User: A tryptophan sits on a strand at the site of interest on this target, a metallo-beta-lactamase domain-containing protein from Acetobacteraceae.

The target is: MHVNYPDMQLRIVPVTPFRQNCSVLWNEKTRKAVIVDAGGDANVLLDFLKKNILEVEAILLTHGHLDHAGGVAALCRGLENTQVTRPDVIGPNIHDQFLLQSIVEQARHFGLSDLENADVDRFTQDGESLNYLGCTFRVVHVPGHTPGHVVFVDEKARFAFGGDVLFRGTIGRTDFAYGNSQQLIQGIKEKLLPLGDDIVIVPGHGGLTTLGAERASNPFLQR

The starting nanobody is: QVQLQESGGGLVQAGGSLRLSCAASGRLSDNLIAGWYRQAPGKEREFVATIILIRILLYADSVKGRFTISRDNAKNTVYLQMNSLKPEDTAVYYCAANPIVRLGVTTVTESDYAYWGQGTQVTVSS

Backbone model:
């Protein structure tokens, strides 16, 4: 039983044509929120925030790809009109800075025009703890999909925002010039699987999975 | 907007089994909680089972050991496997879901679900 956050609520909002899973986590009583991977569709996110009367404290980024960070600039501009405080923009690891600064270029390759380069307030490092909403998120650097990819793990609540590291039955693609499949697989096995079979992964795309299900049957992890 | 449609109800003799299915019109993976409720004639709707974040399974005491909830996001479906059925299980069964989930809960109420199906009749004859 992992009852540590009685007032916390979670919603996943699919954004961009890639249907990237943008997570919104908030405290029901304080109405303070954290958004993970605000990748696009800022108007959809802003409408949700207004409807639920949410004040965003932080935006957390797992990695620098267009569909995970490309909506940050527009979302922050919209929030200037609705809340007094500016959210912290945190992550990913510094090794993804070049991706954050090239989102417009990435978007052009897919014929998308509404995504923007993202500025962050602070990059994160492996092993660091982030404290928002009364939750503690452990930062785990798991490169290979991108060089600066991080996973945010709530060790008490037994879930993680995994971005594009691990999916149900597969792993993040690694065929970019900066990708590394051996590094990604090794990072999953050495840094994520030991966290426990019960950890629920909220992936960047598709449905939820657990570390235990992927340890048991993911073909990329059987080698 | 998610629309939920139950199927698999019907008439069964006591001791028998049924499997209810709940098809979602949107992506079921967007709903972080899904569950089953039932309403017998003349009674209030009551909790049967729920699955939270694919990991946490809760059951009403009256169905523990006999009923199993599961979900298959690839088929966009939530299931209720009902074994060792009793006449007391006769009811309209409703599927329910919500894209919003309360974390760390050990109980649920009807307000935890945003979307409800139309229901399917289960009749258990003696």
């Amino acid at each position: 039983m992992h009852v540590n956050y009685p007032d916390m609520q979670l919603r996943i909002v699919p954004v961009t044509p890639f249907r990237q899973n943008c997570s919104v986590l908030w405290n029901e009583k304080t109405r303070k929120a954290v958004i993970v991977d605000a990748g696009g569709d800022a108007n959809v996110l802003l409408d949700f925030l207004k409807k639920n009367i949410l004040e965003v404290e932080a935006i957390l980024l797992t990695h620098g790809h267009l569909d995970h960070a490309g909506g940050v600039a527009a979302l922050c501009r919209g929030l200037e009109n609705t809340q007094v405080t500016r959210p912290d923009v945190i992550g990913p690891n510094i090794h993804d800075q070049f991706l954050l600064q090239s989102i417009v270029e990435q978007a052009r390759h897919f014929g998308l025009s509404d995504l923007e380069n993202a500025d962050v307030d602070r990059f994160t490092q492996d092993g660091e703890s982030l404290n928002y909403l009364g939750c503690t998120f452990r930062v785990v650097h798991v490169p290979g999909h991108t060089p600066g990819h991080v996973v945010f793990v709530d060790e008490k609540a037994r879930f993680a925002f995994g971005g594009d590291v691990l999916f149900r039955g597969t792993i993040g693609r690694t065929d970019f010039a900066y990708g590394n499949s051996q590094q990604l697989i090794q990072g999953i096995k050495e840094k994520l699987l030991p966290l426990g079979d019960d950890i629920v992964i909220v992936p960047g795309h598709g449905g939820l999975t657990t570390l235990g299900a992927e340890r048991a049957s993911n073909p990329f992890l059987q080698r | 907007q998610v629309q939920l449609q139950e199927s698999g109800g019907g008439l069964v003799q006591a001791g028998g089994s049924l499997r209810l299915s709940c098809a979602a019109s949107g992506r079921l993976s967007d709903n972080l909680i899904a569950g089953w409720y039932r309403q017998a004639p003349g009674k209030e709707r009551e909790f049967v089972a729920t699955i939270i974040l694919i990991r946490i399974l809760l059951y009403a005491d009256s169905v523990k050991g006999r009923f199993t909830i599961s979900r298959d996001n690839a088929k966009n479906t939530v299931y209720l496997q009902m074994n060792s059925l009793k006449p007391e299980d006769t009811a309209v069964y409703y599927c329910a879901a919500n894209p919003i989930v309360r974390l760390g809960v050990t109980t649920v109420t009807e307000s935890d679900y945003a979307y409800w199906g139309q229901g399917t009749q289960v009749t258990v004859s003696s």

How do they meet?

Model: Structures and binding outcomes here are all computed, not measured. Numbering is sequential along each chain, without an antibody scheme. The nanobody's CDR3 pairs its backbone with target M8 and L10, and sets I100 against that tryptophan, W26. CDR1 reaches target L10, I12 and R19, while CDR2 lies around target D198 and L208.

User: What does R102L do in CDR3?

Model: It is predicted to be very harmful. The arginine rests against target Q9, and with leucine the nanobody has no reliable placement. This spot may need a long polar side chain.

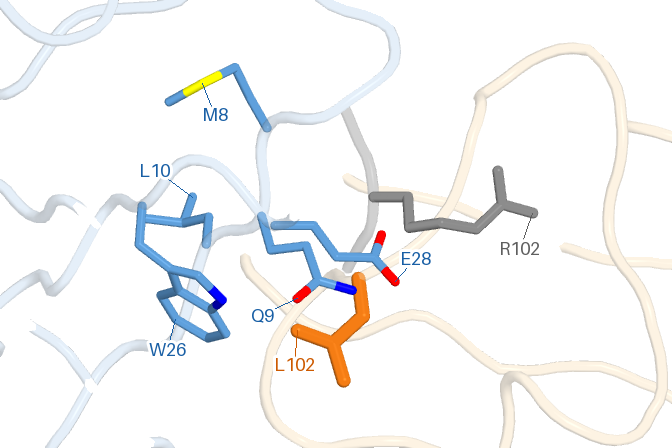
R102L is overlaid on the earlier pose near target Q9 and E28, with the old side chain gray, the new one orange and target residues blue. Only one of the repeated predictions is pictured each time, with dashes for its possible hydrogen bonds; a bond that most other predictions lack is treated as absent in the text.

User: What about L53I/R55V in CDR2?

Model: The pair is predicted to do serious harm. Binder R55 hydrogen-bonds to the backbone of target R158 and D198, which valine's side chain cannot do. The nanobody shifts, leaving V55 just grazing target T210 and I53 with little of leucine's contact with target L208. Either mutation could be responsible.

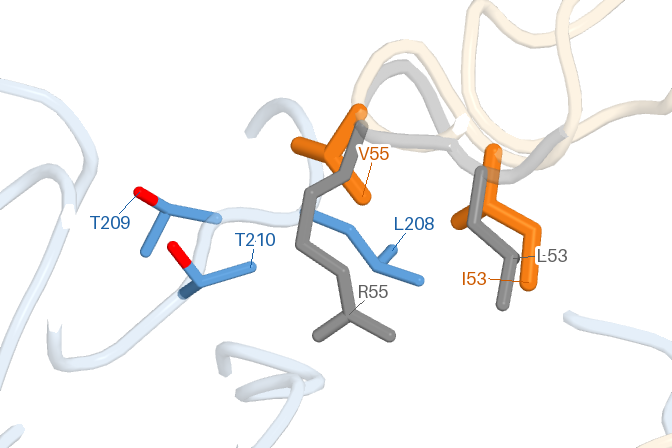
L53I/R55V appears near target L208 and T210, with the old binder overlaid on the new pose.

User: And R27I/L32F/T106S?

Model: This is also predicted to be very harmful, with no dependable pose. Beforehand, CDR1's R27 meets target R19, its L32 lies on target L10 and I12, and CDR3's T106 skims target M1. Phenylalanine may crowd that hydrophobic patch, but its effect isn't isolated.

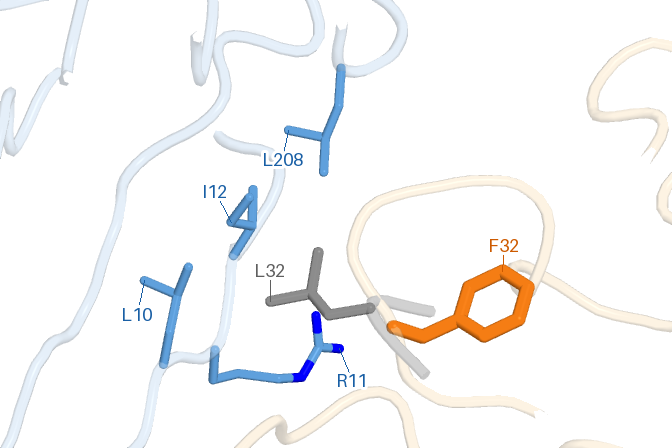
L32F is shown beside target L10, I12 and L208.

User: How does R55N fare?

Model: It is predicted to be helpful, and joins the best design so far. Asparagine keeps the hydrogen bond to target D198's backbone, giving up the bond to R158 and the packing on D198 and V200. A compact polar group seems sufficient, though these losses don't explain the gain.

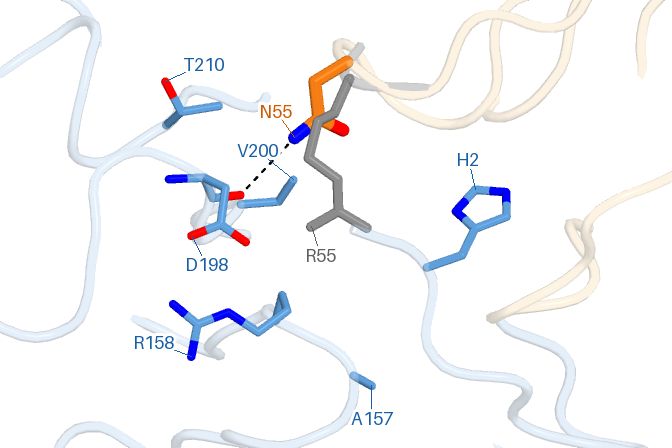
R55N is shown with target R158, D198 and V200.

User: What happens with R27K on top of that?

Model: The prediction is a harmless swap with no gain, so R27 stays. Lysine rests against target R19 but, like arginine, puts a positive charge beside a positive charge.

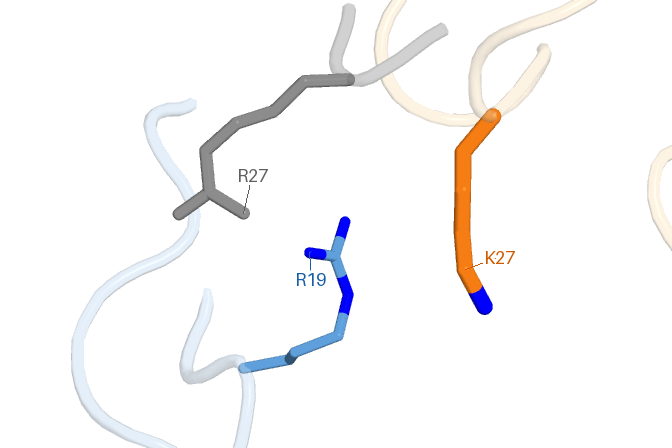
R27K faces target R19, with the old binder overlaid on the new pose.

User: And L32R/I56S?

Model: Severe harm is predicted, and the complex becomes uncertain. Binder I56, in CDR2, has no consistent target contact, whereas L32 covers target L10 and I12. Placing a charge against those hydrophobic side chains is the likelier cause, though unproven.

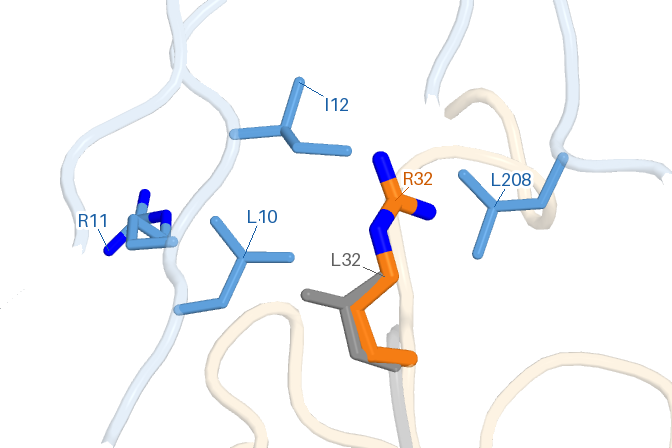
L32R is shown against target L10, R11 and I12.

User: What of D30N/L32F/R102L?

Model: Together they are predicted to be very harmful, leaving no trustworthy pose. Binder D30 only brushes target R19 in the best design so far, while L32 and R102 lean on the target's Q9 to I12 strand. R102L is damaging alone in the starting design, so it may suffice here.

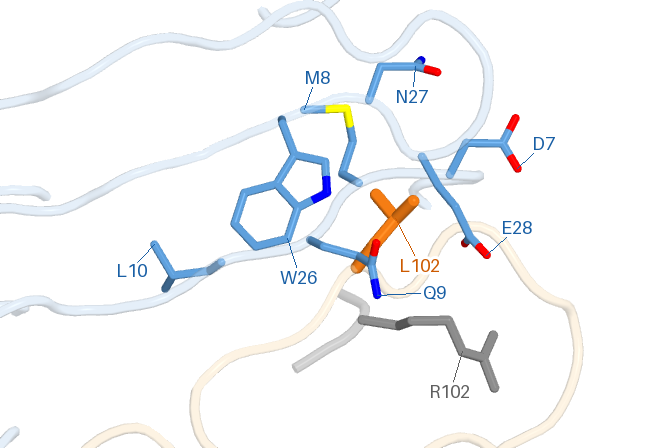
R102L is overlaid on the earlier pose beside target Q9, W26 and E28.

User: What does I100T/G104L do in CDR3?

Model: This step is predicted to be neutral, and isn't kept. Binder T100 still touches target Q9 and W26, but trades packing on R11 and F48 for a hydrogen bond to R11. Binder L104 settles against target Y5 and A157, where glycine offers almost nothing. A loss and a gain may cancel.

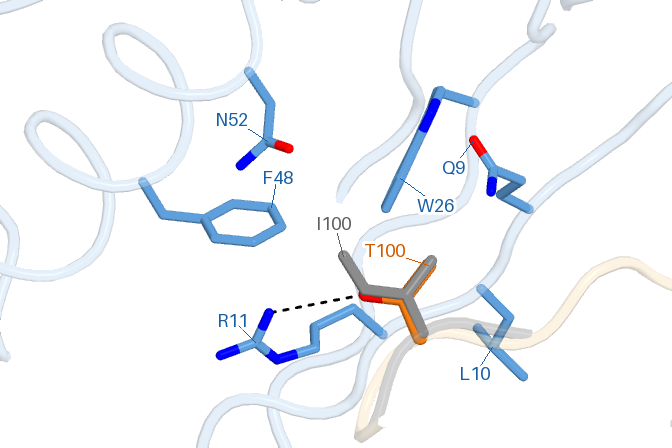
I100T is shown among target Q9, R11, W26 and F48.

User: How about A34L/I54V/P99E?

Model: The combination is predicted to be helpful, and all three carry forward. In CDR3, E99 adds a salt bridge to target R11, which proline only rests against. In CDR2, V54 keeps target L208 and exchanges T209 and T210 for V200. CDR1's position 34 makes no lasting contact either way. Binder L32 and N55 also gain target L208 and T210, respectively. No single mutation can take the credit.

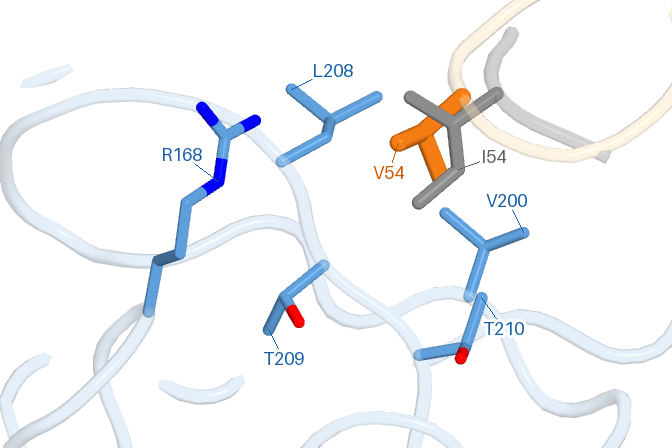
I54V is shown near target V200, L208 and T210.

User: And L53W?

Model: It is predicted to be strongly harmful. Tryptophan reaches beyond target L208 to L10, V200 and V202, while binder V54 loses target V200. The large ring may disturb its neighbour's fit, so touching more of the target need not help.

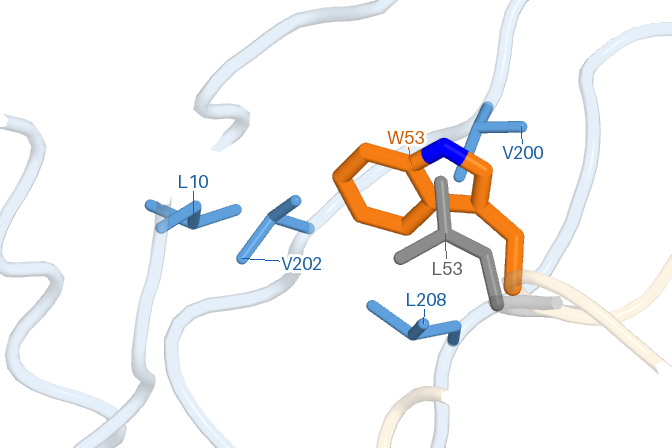
L53W is shown among target L10, V200, V202 and L208.

User: What comes of L53Q/I100V/L103F?

Model: Major harm is predicted, with no settled placement. The original residues all make hydrophobic contacts: binder L53 with target L208, I100 with target W26, and L103 with target M8, L10 and F159. Added polarity, shorter reach or extra bulk could each spoil the fit.

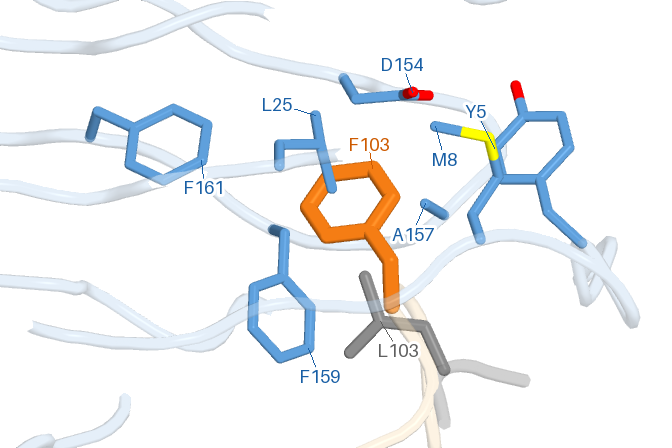
L103F is shown beside target M8, L25 and F159.

User: And L53I/V54E/G104H?

Model: These too are predicted to be very harmful, and the pose is unresolved. Binder L53 and V54 share target L208, V54 also meets target V200, and G104 just grazes target V3. Glutamate probably suits that greasy patch poorly, although L53I also appears in an earlier harmful step.

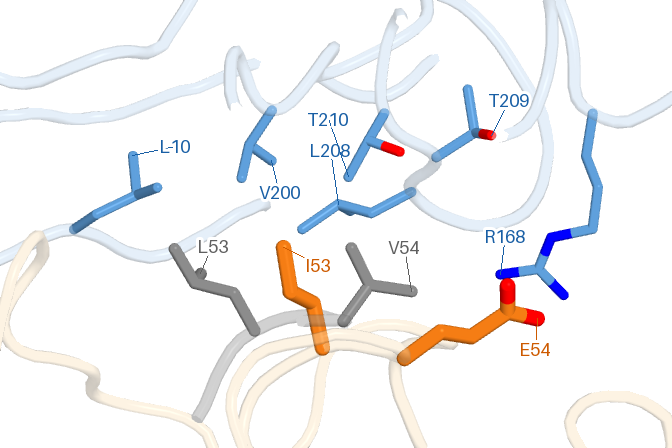
L53I/V54E is overlaid on the earlier pose near target V200 and L208.

User: What does D30E/G104L do?

Model: It is predicted to be helpful, and both mutations enter the best design so far. The longer E30 keeps the salt bridge with target R19 and also reaches P14. Binder L104 adds packing on target Y5 and A157, though L103 loses target L10. Both new side chains plausibly fill unused space, but their shares are unknown.

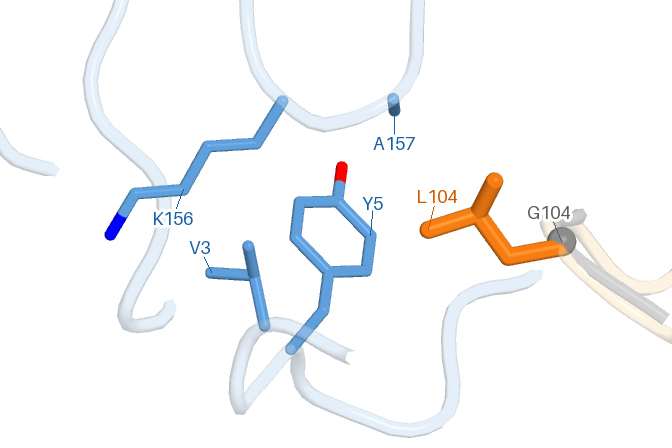
G104L is shown with target V3, Y5 and A157.

User: How does E99Q compare?

Model: It comes out as harmless in the prediction, but no better, so E99 remains. Glutamine still lies against target R11, with a hydrogen bond replacing the salt bridge. The negative charge therefore seems dispensable.

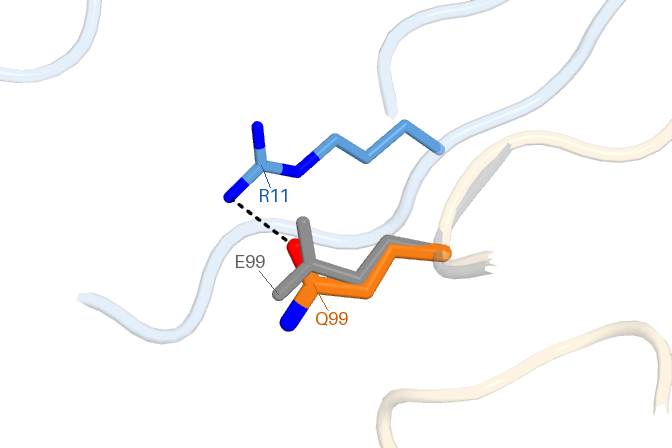
E99Q is shown next to target R11.

User: What about L103Y?

Model: A very harmful effect is predicted. Tyrosine keeps touching target M8 and reaches Y5, L25 and A157, but loses F159 and the backbone hydrogen bond with M8. Binder R102 also leaves target Q9. The bulkier ring may pry CDR3 off the strand.

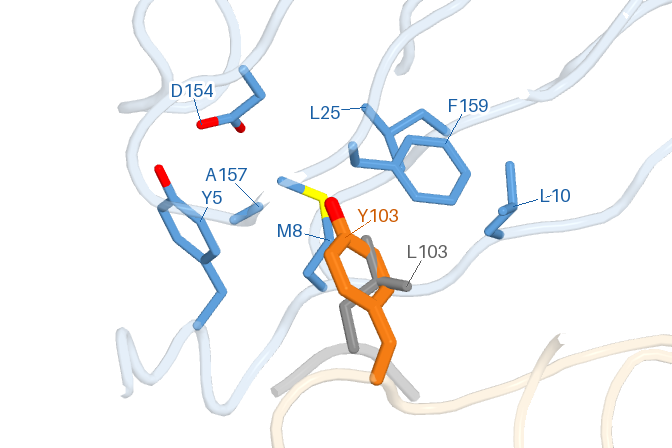
L103Y is shown among target Y5, M8, L25 and F159.

User: And L32M/R102N?

Model: This pair is predicted to be highly harmful, yielding no convincing pose. Binder L32 otherwise fits against target L10, I12 and L208, and R102 against target Q9. Methionine stays hydrophobic and asparagine polar, so shape, length or charge probably matters at one position or both.

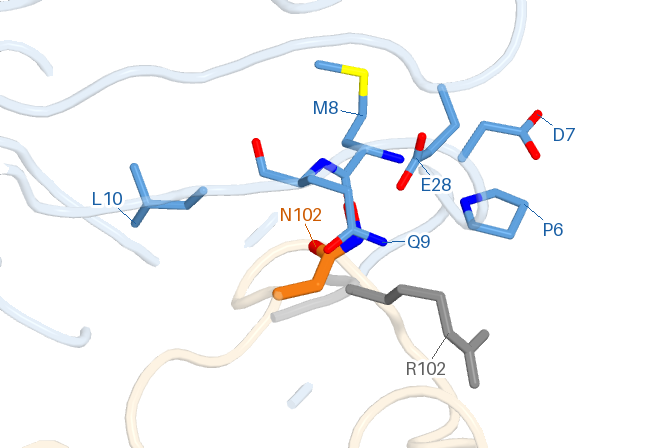
R102N is shown near target D7, Q9 and E28.

User: What does I100T/L104I give?

Model: It is predicted to be harmful, though less severely, and is dropped. Binder T100 retains target Q9 and W26 but loses R11. Binder I104 leaves target Y5 and A157, merely skimming N4 and P6. Isoleucine's branching near the backbone may misdirect it, but either mutation could contribute.

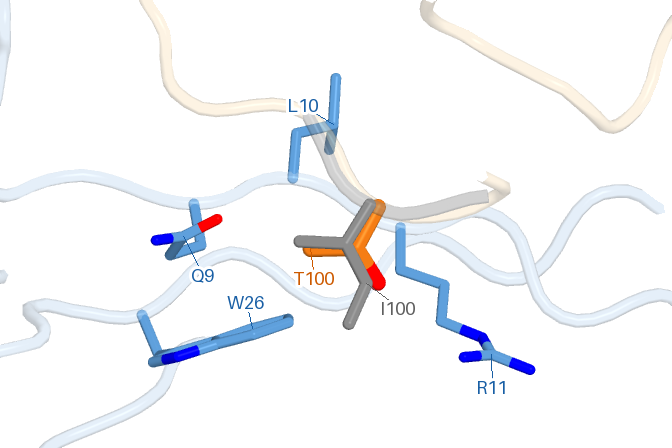
I100T is shown beside target Q9, R11 and W26.

User: Which design is best overall?

Model: The one carrying D30E/A34L/I54V/R55N/P99E/G104L. It is predicted to bind far better than the start, with a confidently modelled interface.

Its sequence is: QVQLQESGGGLVQAGGSLRLSCAASGRLSENLILGWYRQAPGKEREFVATIILVNILLYADSVKGRFTISRDNAKNTVYLQMNSLKPEDTAVYYCAANEIVRLLVTTVTESDYAYWGQGTQVTVSS

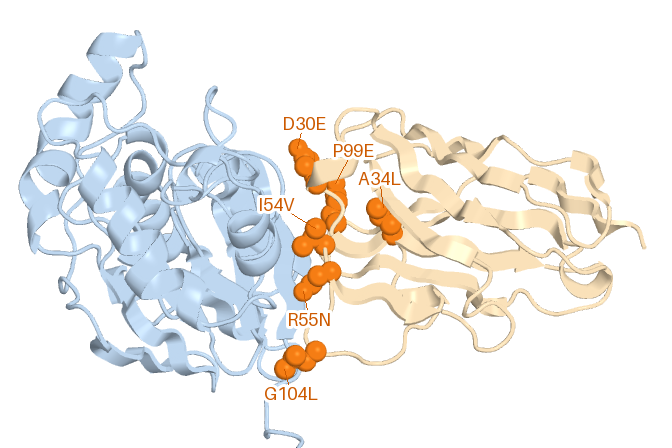
The whole final complex shows the target in pale blue, the binder in pale orange and the mutated side chains as orange spheres.

User: What does this target want from a binder?

Model: The predictions favor a CDR3 whose V101 and L103 pair backbones with target L10 and M8. Around them, they favor isoleucine at 100 against target W26, arginine at 102 along target Q9, leucine at 103 against target F159, and leucine at 104 by target Y5 and A157. Modest aliphatic side chains at binder 32, 53 and 54 cover target L10, I12, V200 and L208.

Polar partners complete the interface: an acid at binder 30 for target R19, asparagine at 55 for target D198's backbone, and glutamate or glutamine at 99 for target R11.

The predictions disfavor tryptophan at binder 53, tyrosine at 103 and leucine at 102, each on its own. Replacing binder L32 or putting a charge at 54 also looks risky, though that evidence comes only from combined mutations.